# Fitting a minibinder to an exposed helix end

How do you grip a patch of oily side chains at the very end of a protein? The target, a dinitrogenase iron-molybdenum cofactor biosynthesis domain-containing protein from Eubacteriales, presents leucine, tyrosine and phenylalanine along its last helix and tail. A binder has to cover these while accommodating the polar groups between them.

Target sequence: MDNKLTRVNLAEGVPEVGTYKAAVASSDGIVVNQHFGRADTFYIYEVAGAGSYRFLETRTASPICNGGNHNEEKLCSNISKFKDCKYIIVSRIGMGAANRMEQFGVTPMELPGMIEESLGKLITYEQLQHLF

Starting minibinder, 66 residues forming two helices: MTERQKELLKELRRKNKDKLKKYRKELKKLRKLVEKTKDDEEYEEYKKEIKKVLKRLKRMIYDFIQ

The two are predicted to dock like this:
Amino acid sequence: MDNKLTRVNLAEGVPEVGTYKAAVASSDGIVVNQHFGRADTFYIYEVAGAGSYRFLETRTASPICNGGNHNEEKLCSNISKFKDCKYIIVSRIGMGAANRMEQFGVTPMELPGMIEESLGKLITYEQLQHLF
Amino acid sequence: MTERQKELLKELRRKNKDKLKKYRKELKKLRKLVEKTKDDEEYEEYKKEIKKVLKRLKRMIYDFIQ
């Protein structure tokens, strides 16, 4: 099942000032518990610069990992589905996938735990890095 | 800057005092060089070095929020 994400046609050319999207890899919508390569469900949140957030949608993607085989086309295709997201929150991600995400302008964040706690950590990261 | 941001910055500085001081000093120096240089090759080199320092800063913050 290659990229069965619900299509939300984002206005990528007109982003809201002070907001960004974060995709969260989760099996249950409660806990960040999925390795990026095995995740098939991503919960998309919109995050405001003031630190509030709201759930937008669920996206599905076919898992990339099937015994250590890397298909660069499949990896890039899956990452491209999240190009509207500034961040992807996962429990773990391999260096190869993480490097490829950075090339697409998406920052991977290994922040396992309750989604609310992981989003709080992301918000702190975002706020602190802007001070420099 | 909010009160929460001030508290988080204080804690970041407390835990990473020497590294943070070094990175901020290096950024300040490099940003001055970018402003003053008229050589296109030097300009691009300084911008590249700024990106490297910012990447280290982001890694430090990332580790801190864990």
């Amino acid at each position: 099942m290659d990229n069965k994400l619900t299509r939300v046609n984002l206005a990528e050319g007109v982003p809201e000032v002070g907001t960004y999207k974060a995709a969260v890899a989760s099996s249950d919508g409660i806990v960040v518990n999925q390795h990026f390569g095995r995740a098939d469900t991503f919960y998309i949140y919109e995050v405001a610069g003031a630190g509030s957030y709201r759930f937008l949608e669920t996206r599905t993607a076919s898992p990339i990992c099937n015994g250590g085989n890397h298909n660069e086309e499949k990896l890039c295709s899956n990452i491209s589905k999240f190009k509207d997201c500034k961040y992807i929150i996962v429990s773990r991600i391999g260096m190869g996938a993480a490097n490829r995400m950075e090339q697409f302008g998406v920052t991977p964040m290994e922040l396992p735990g309750m989604i609310e706690e992981s989003l709080g950590k992301l918000i702190t990261y975002e706020q602190l890095q802007h001070l420099f | 800057m909010t009160e929460r941001q001030k508290e988080l910055l204080k804690e970041l500085r407390r835990k990473n005092k020497d590294k943070l001081k070094k990175y901020r000093k290096e950024l300040k120096k490099l940003r001055k060089l970018v402003e003053k240089t008229k050589d296109d090759e030097e300009y691009e080199e300084y911008k590249k070095e700024i990106k490297k320092v910012l990447k280290r800063l982001k890694r430090m913050i990332y580790d801190f929020i864990q």

Every structure and outcome here is computed, and none has been measured. Each variant is compared with the parent, the best design so far. Mutations are always in the binder, and target residues are identified as such.

## Y62I

Could you judge whether Y62I makes a better or a worse binder?

Prediction: A worse binder. On helix 2, Y62 lies against target M109 and Y125 and hydrogen-bonds to the target E110 backbone. Isoleucine keeps the packing but has no hydroxyl for that bond, and Q66 also loses its backbone bond to target K121. These polar losses probably explain the decline.

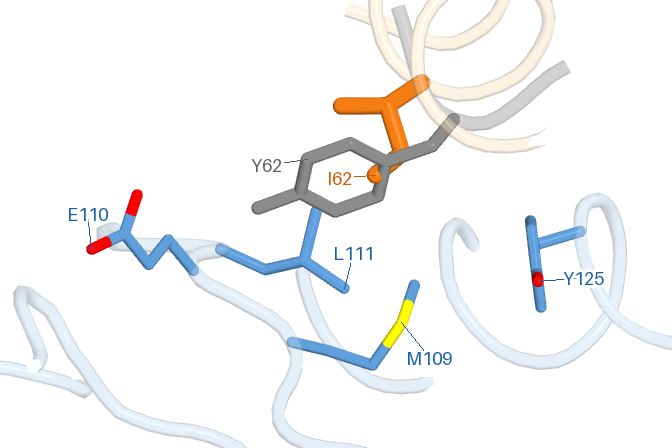
Y62I, with the old side chain gray, the new one orange, and target M109, E110, L111 and Y125 blue. In every panel, a dashed line is a polar contact in that particular model; some don't hold up in repeat predictions, and the text doesn't count them.

## L57I

Would swapping the parent for the L57I variant improve our design?

Prediction: Yes, an improvement, and L57I is carried forward. Both side chains reach from helix 2 to target F132. Branching nearer the backbone may fit better, but the unchanged contacts do not explain the gain.

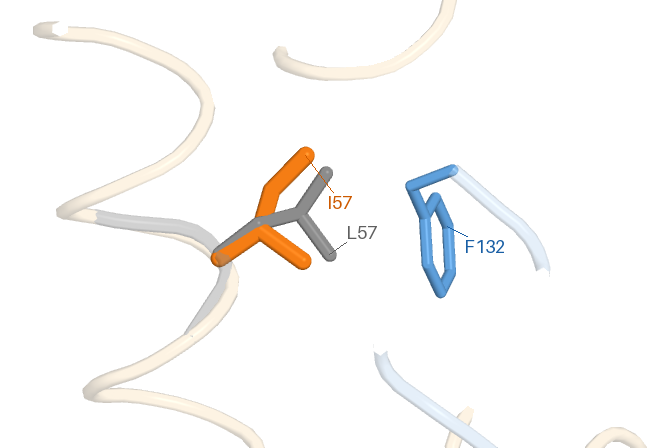
L57I beside target F132, with the old binder laid onto the new pose.

## E42K

Would you expect E42K to destabilise the complex?

Prediction: No, stability likely stays the same. Neither charge makes lasting contact with the target from this helix 2 position, and the parent stays.

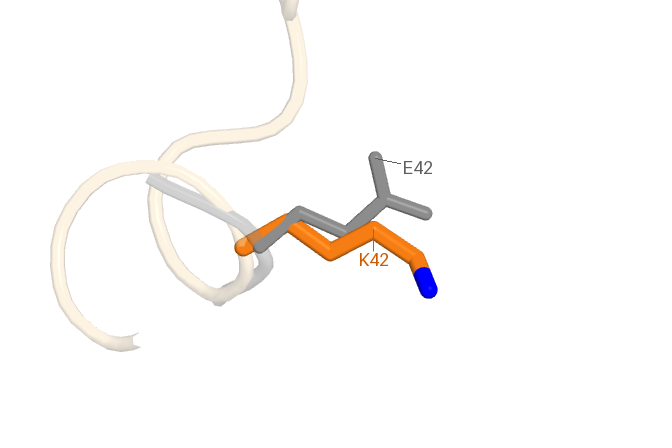
E42K, with the old binder overlaid on the new pose and no target residue close enough to draw.

## I57F

Does I57F turn this into a better or a worse binder?

Prediction: A far worse binder. Isoleucine touches only target F132, while phenylalanine also reaches target Q129 and L131. The binder shifts: Y23 and L27 meet target F132, but M1, L8 and L12 lose target L131, T124 and F132, respectively. The ring seems too bulky, making contacts at its neighbours' expense.

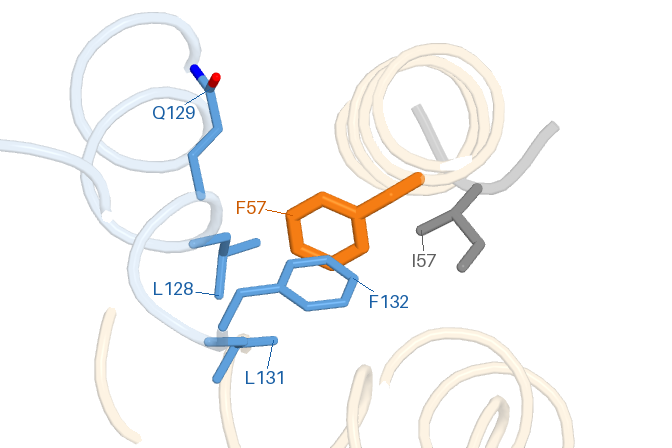
I57F among target L128, Q129, L131 and F132.

## I61V

Would trading the parent for I61V be an improvement?

Prediction: No, a setback. From helix 2, I61 spans target Y125, L128, Q129 and F132. Valine, one carbon smaller, reaches only the first two, and Q66 loses its bond to target K121. This central position appears to need the extra reach.

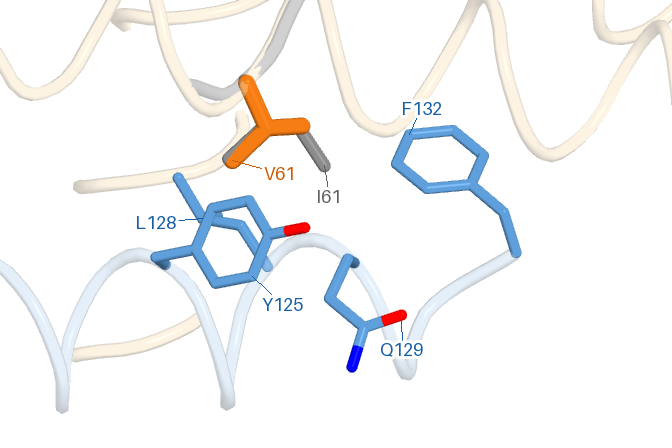
I61V facing target Y125, L128, Q129 and F132.

## R24M

Do you expect R24M to destabilise the complex?

Prediction: No, the complex is likely stabilised, and R24M joins the parent. On helix 1, methionine keeps arginine's contact with target F132 and adds target L5. Elsewhere, R4 gains a hydrogen bond to target T124, and L9 reaches target F132. An uncharged side chain plausibly suits these oily surroundings better.

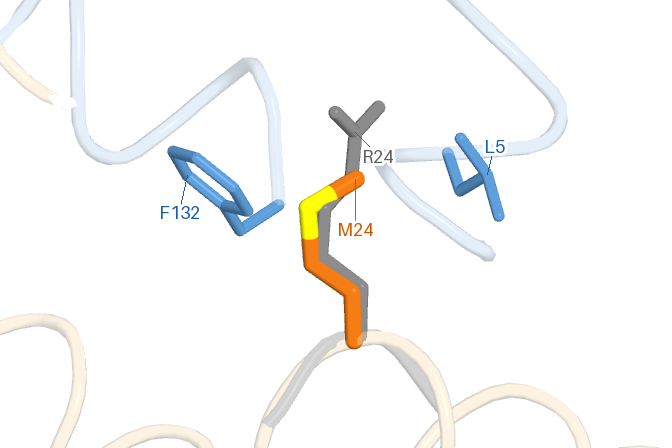
R24M with target L5 and F132, the old binder superimposed on the new pose.

## E35L

How would you assess E35L: a better binder or a worse one?

Prediction: Neither; it stays comparable. This helix 1 glutamate has no steady partner, whereas leucine meets target V8 and A11. In a shifted pose, R31 touches target A11, and the V34 and T37 backbones bond to target R7. Extra contacts need not bring a gain, and the parent stands.

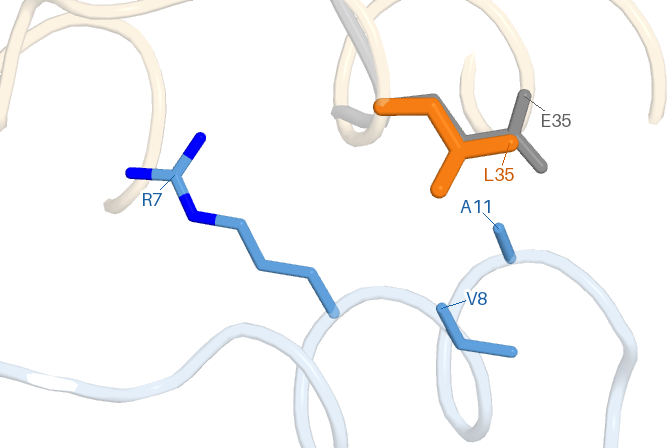
E35L near target R7, V8 and A11, with the old binder laid onto the new pose.

## R31F

Would replacing the parent with R31F improve matters?

Prediction: No, a large setback. R31, on helix 1, hydrogen-bonds to the target F132 backbone. Phenylalanine cannot do so and settles against target L10, while the binder moves and K58 leaves target Y125. The arginine may help hold the target's tail in register.

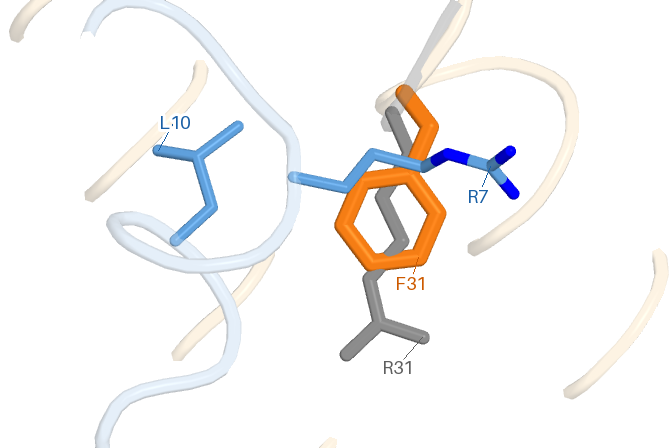
R31F near target R7 and L10, with the old binder overlaid on the new pose.

## M24I

Should M24I make the complex less stable?

Prediction: No, stability is likely similar, and methionine stays. Isoleucine keeps target F132 but loses target L5 as the pose adjusts. This suggests that methionine's advantage over arginine owes more to its nonpolar character than to touching target L5.

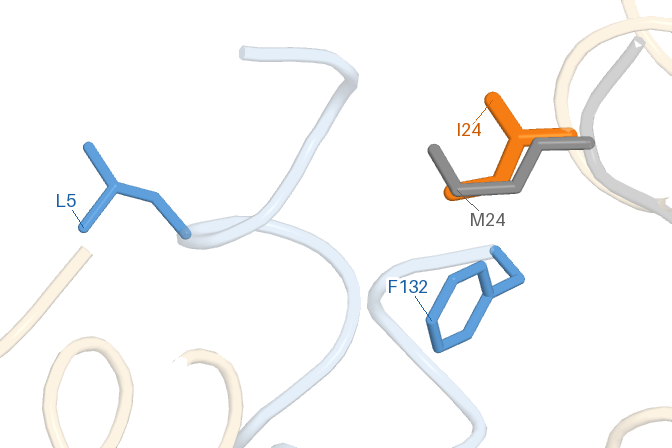
M24I with target L5 and F132.

## R14K

Could you say whether R14K gives a better or a worse binder?

Prediction: A better binder, which becomes the parent. Neither residue at this helix 1 position steadily touches the target. Elsewhere, Q5 gains a hydrogen bond to the target Q127 backbone and contact with target L131, while R4 loses its bond to target T124. The benefit appears indirect.

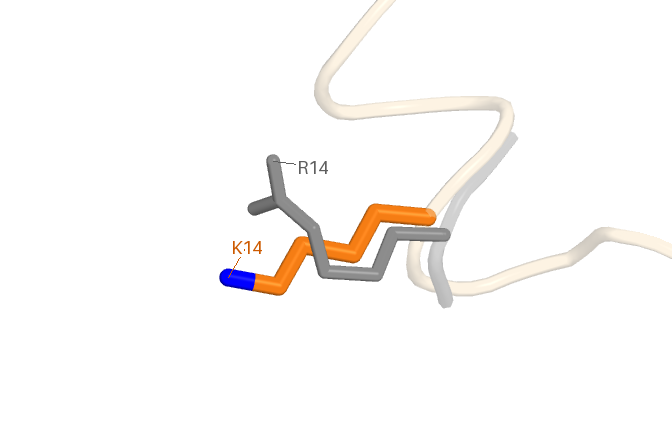
R14K, with no target residue near enough to show.

## K47V

Would moving to the K47V variant improve our design?

Prediction: No, it is a lateral change. Neither lysine nor valine engages the target from this part of helix 2, and lysine remains.

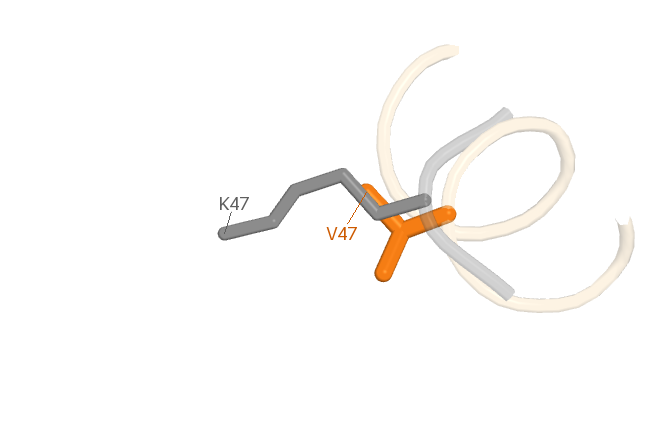
K47V, with no target residue within drawing range.

## L27I

Would you expect L27I to weaken the complex?

Prediction: Yes, the complex is likely destabilised. On helix 1, L27 only grazes target F132. Isoleucine loses even that, and the bond from Q5 to target Q127 disappears. Perhaps the different branching disturbs how the helix sits.

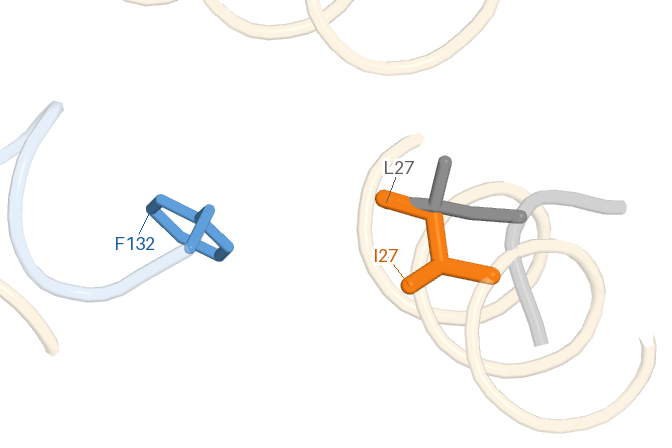
L27I and target F132.

## L54Q

Is the binder better or worse with L54Q?

Prediction: Neither; it remains comparable. Leucine on helix 2 rests against target F132, whereas glutamine hydrogen-bonds to that residue's backbone. One interaction seems to compensate for the other, and the parent keeps leucine.

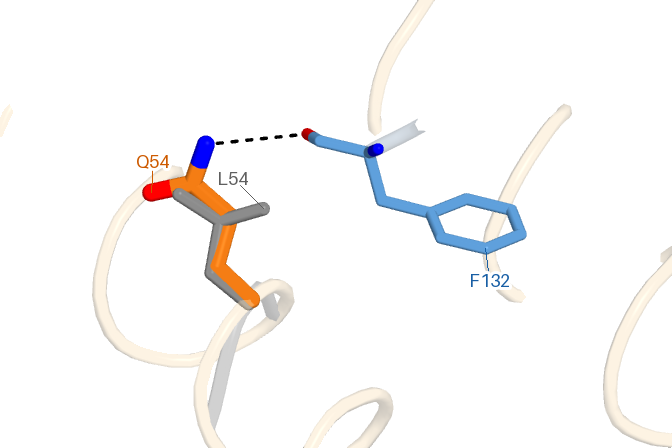
L54Q beside target F132.

## M1P

Would exchanging the parent for M1P gain us anything?

Prediction: No, it is a sideways step. Methionine, in the binder's opening loop, contacts target L131, which proline merely brushes, while Q5 adds packing against target Q127. Methionine is retained, though its contact looks replaceable.

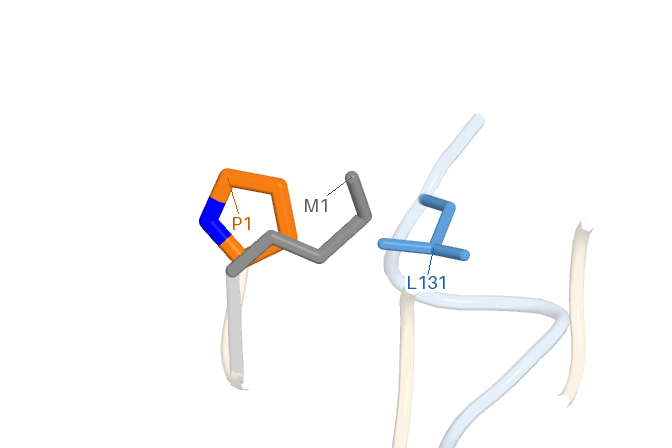
M1P beside target L131, with the old binder superimposed on the new pose.

## K51E

Will K51E destabilise the complex?

Prediction: No, stability likely holds level. This helix 2 position has no persistent target contact before or after the charge reversal, and the parent is unchanged.

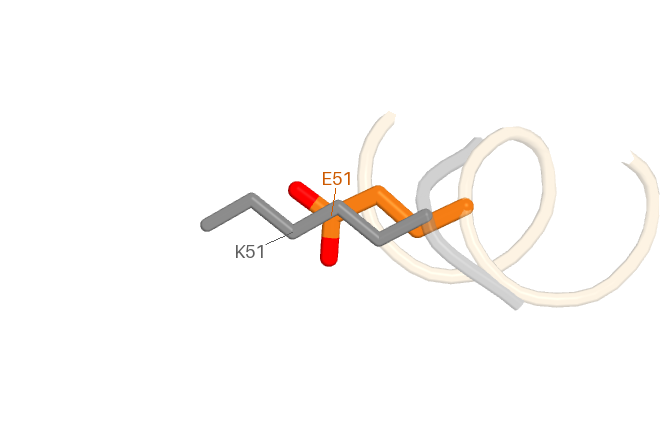
K51E, with no target residue close enough to appear.

## L12W

What is your verdict on L12W: a better or a worse binder?

Prediction: A much worse binder. Leucine on helix 1 touches target F132, but tryptophan finds no steady partner. Although L9 gains target L128, both M1 and Q5 lose target L131, and Q5 loses its bond to target Q127. The large indole probably displaces the start of the helix.

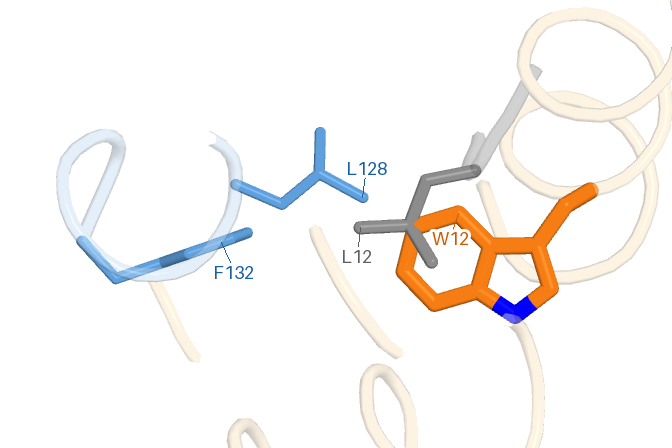
L12W with target L128 and F132.

## L9V

Would the L9V variant improve on the parent?

Prediction: No, a step back. From helix 1, L9 covers target L131 and F132, while the shorter valine only skims target L128 and L131. Q5 again loses its hold on target Q127 and L131. As at position 61, reach seems to matter.

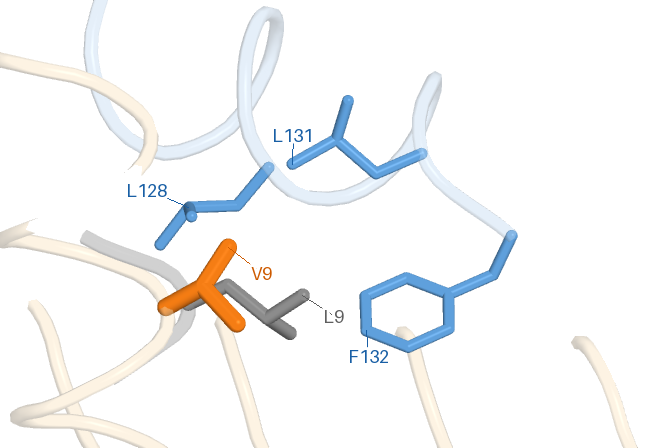
L9V facing target L128, L131 and F132.

## E42K

On the present parent, would you expect E42K to destabilise the complex?

Prediction: No, stability likely stays the same. With R24M+R14K now in place, position 42 still makes no lasting target contact, and glutamate stays.

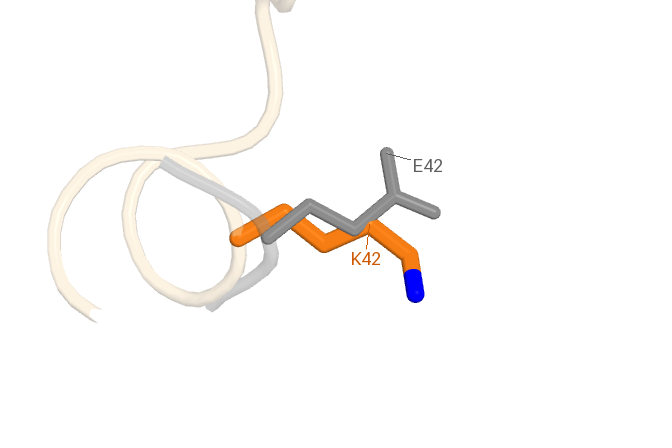
E42K, with no target residue near enough to draw.

## R13G

Could you assess whether R13G leaves a better or a worse binder?

Prediction: Neither; it is comparable and is not kept. Neither residue at this helix 1 position engages the target, although L12 loses target F132. Losing that contact alone therefore probably does not explain the L12W result.

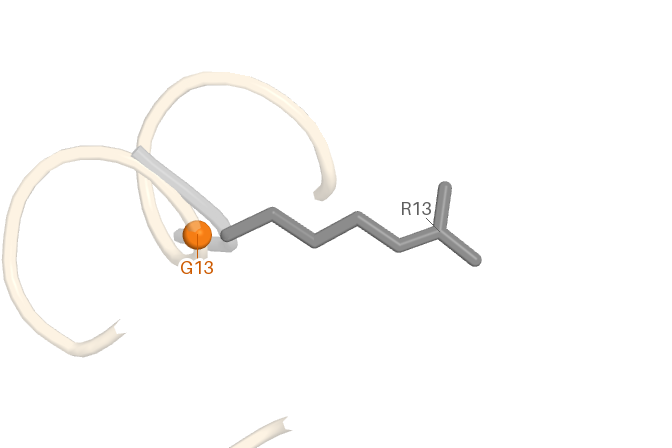
R13G, with no target residue close enough to show.

## What does this target want?

The best design overall is L57I+R24M+R14K. It is predicted to bind far better than the start, with a confidently modelled interface.

Final sequence: MTERQKELLKELRKKNKDKLKKYMKELKKLRKLVEKTKDDEEYEEYKKEIKKVLKRIKRMIYDFIQ

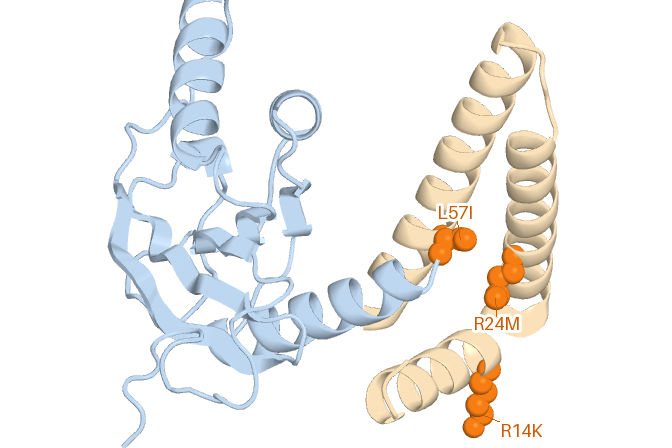
The final complex, with the target pale blue, the binder pale orange and side chains that differ from the start as orange spheres.

The predictions favor closely fitted aliphatic side chains around target L128, L131 and F132: leucine at binder positions 9, 12 and 27, isoleucine at 57 and 61, and methionine or isoleucine at 24. L8, F64 and I65 add packing along the target helix, though no variant tests them.

Around that core, they favor hydrogen bonds to the target backbone, from Y62 to target E110, R31 to target F132 and, on indirect evidence, Q5 to target Q127. Position 54 accepts leucine or glutamine, and lysine is preferred to arginine at 14 without touching the target.

They argue against large aromatic rings at 12, 31 and 57, shortening to valine at 9 and 61, and replacing the tyrosine at 62 with a purely oily side chain. Charge changes away from the interface bring no predicted advantage.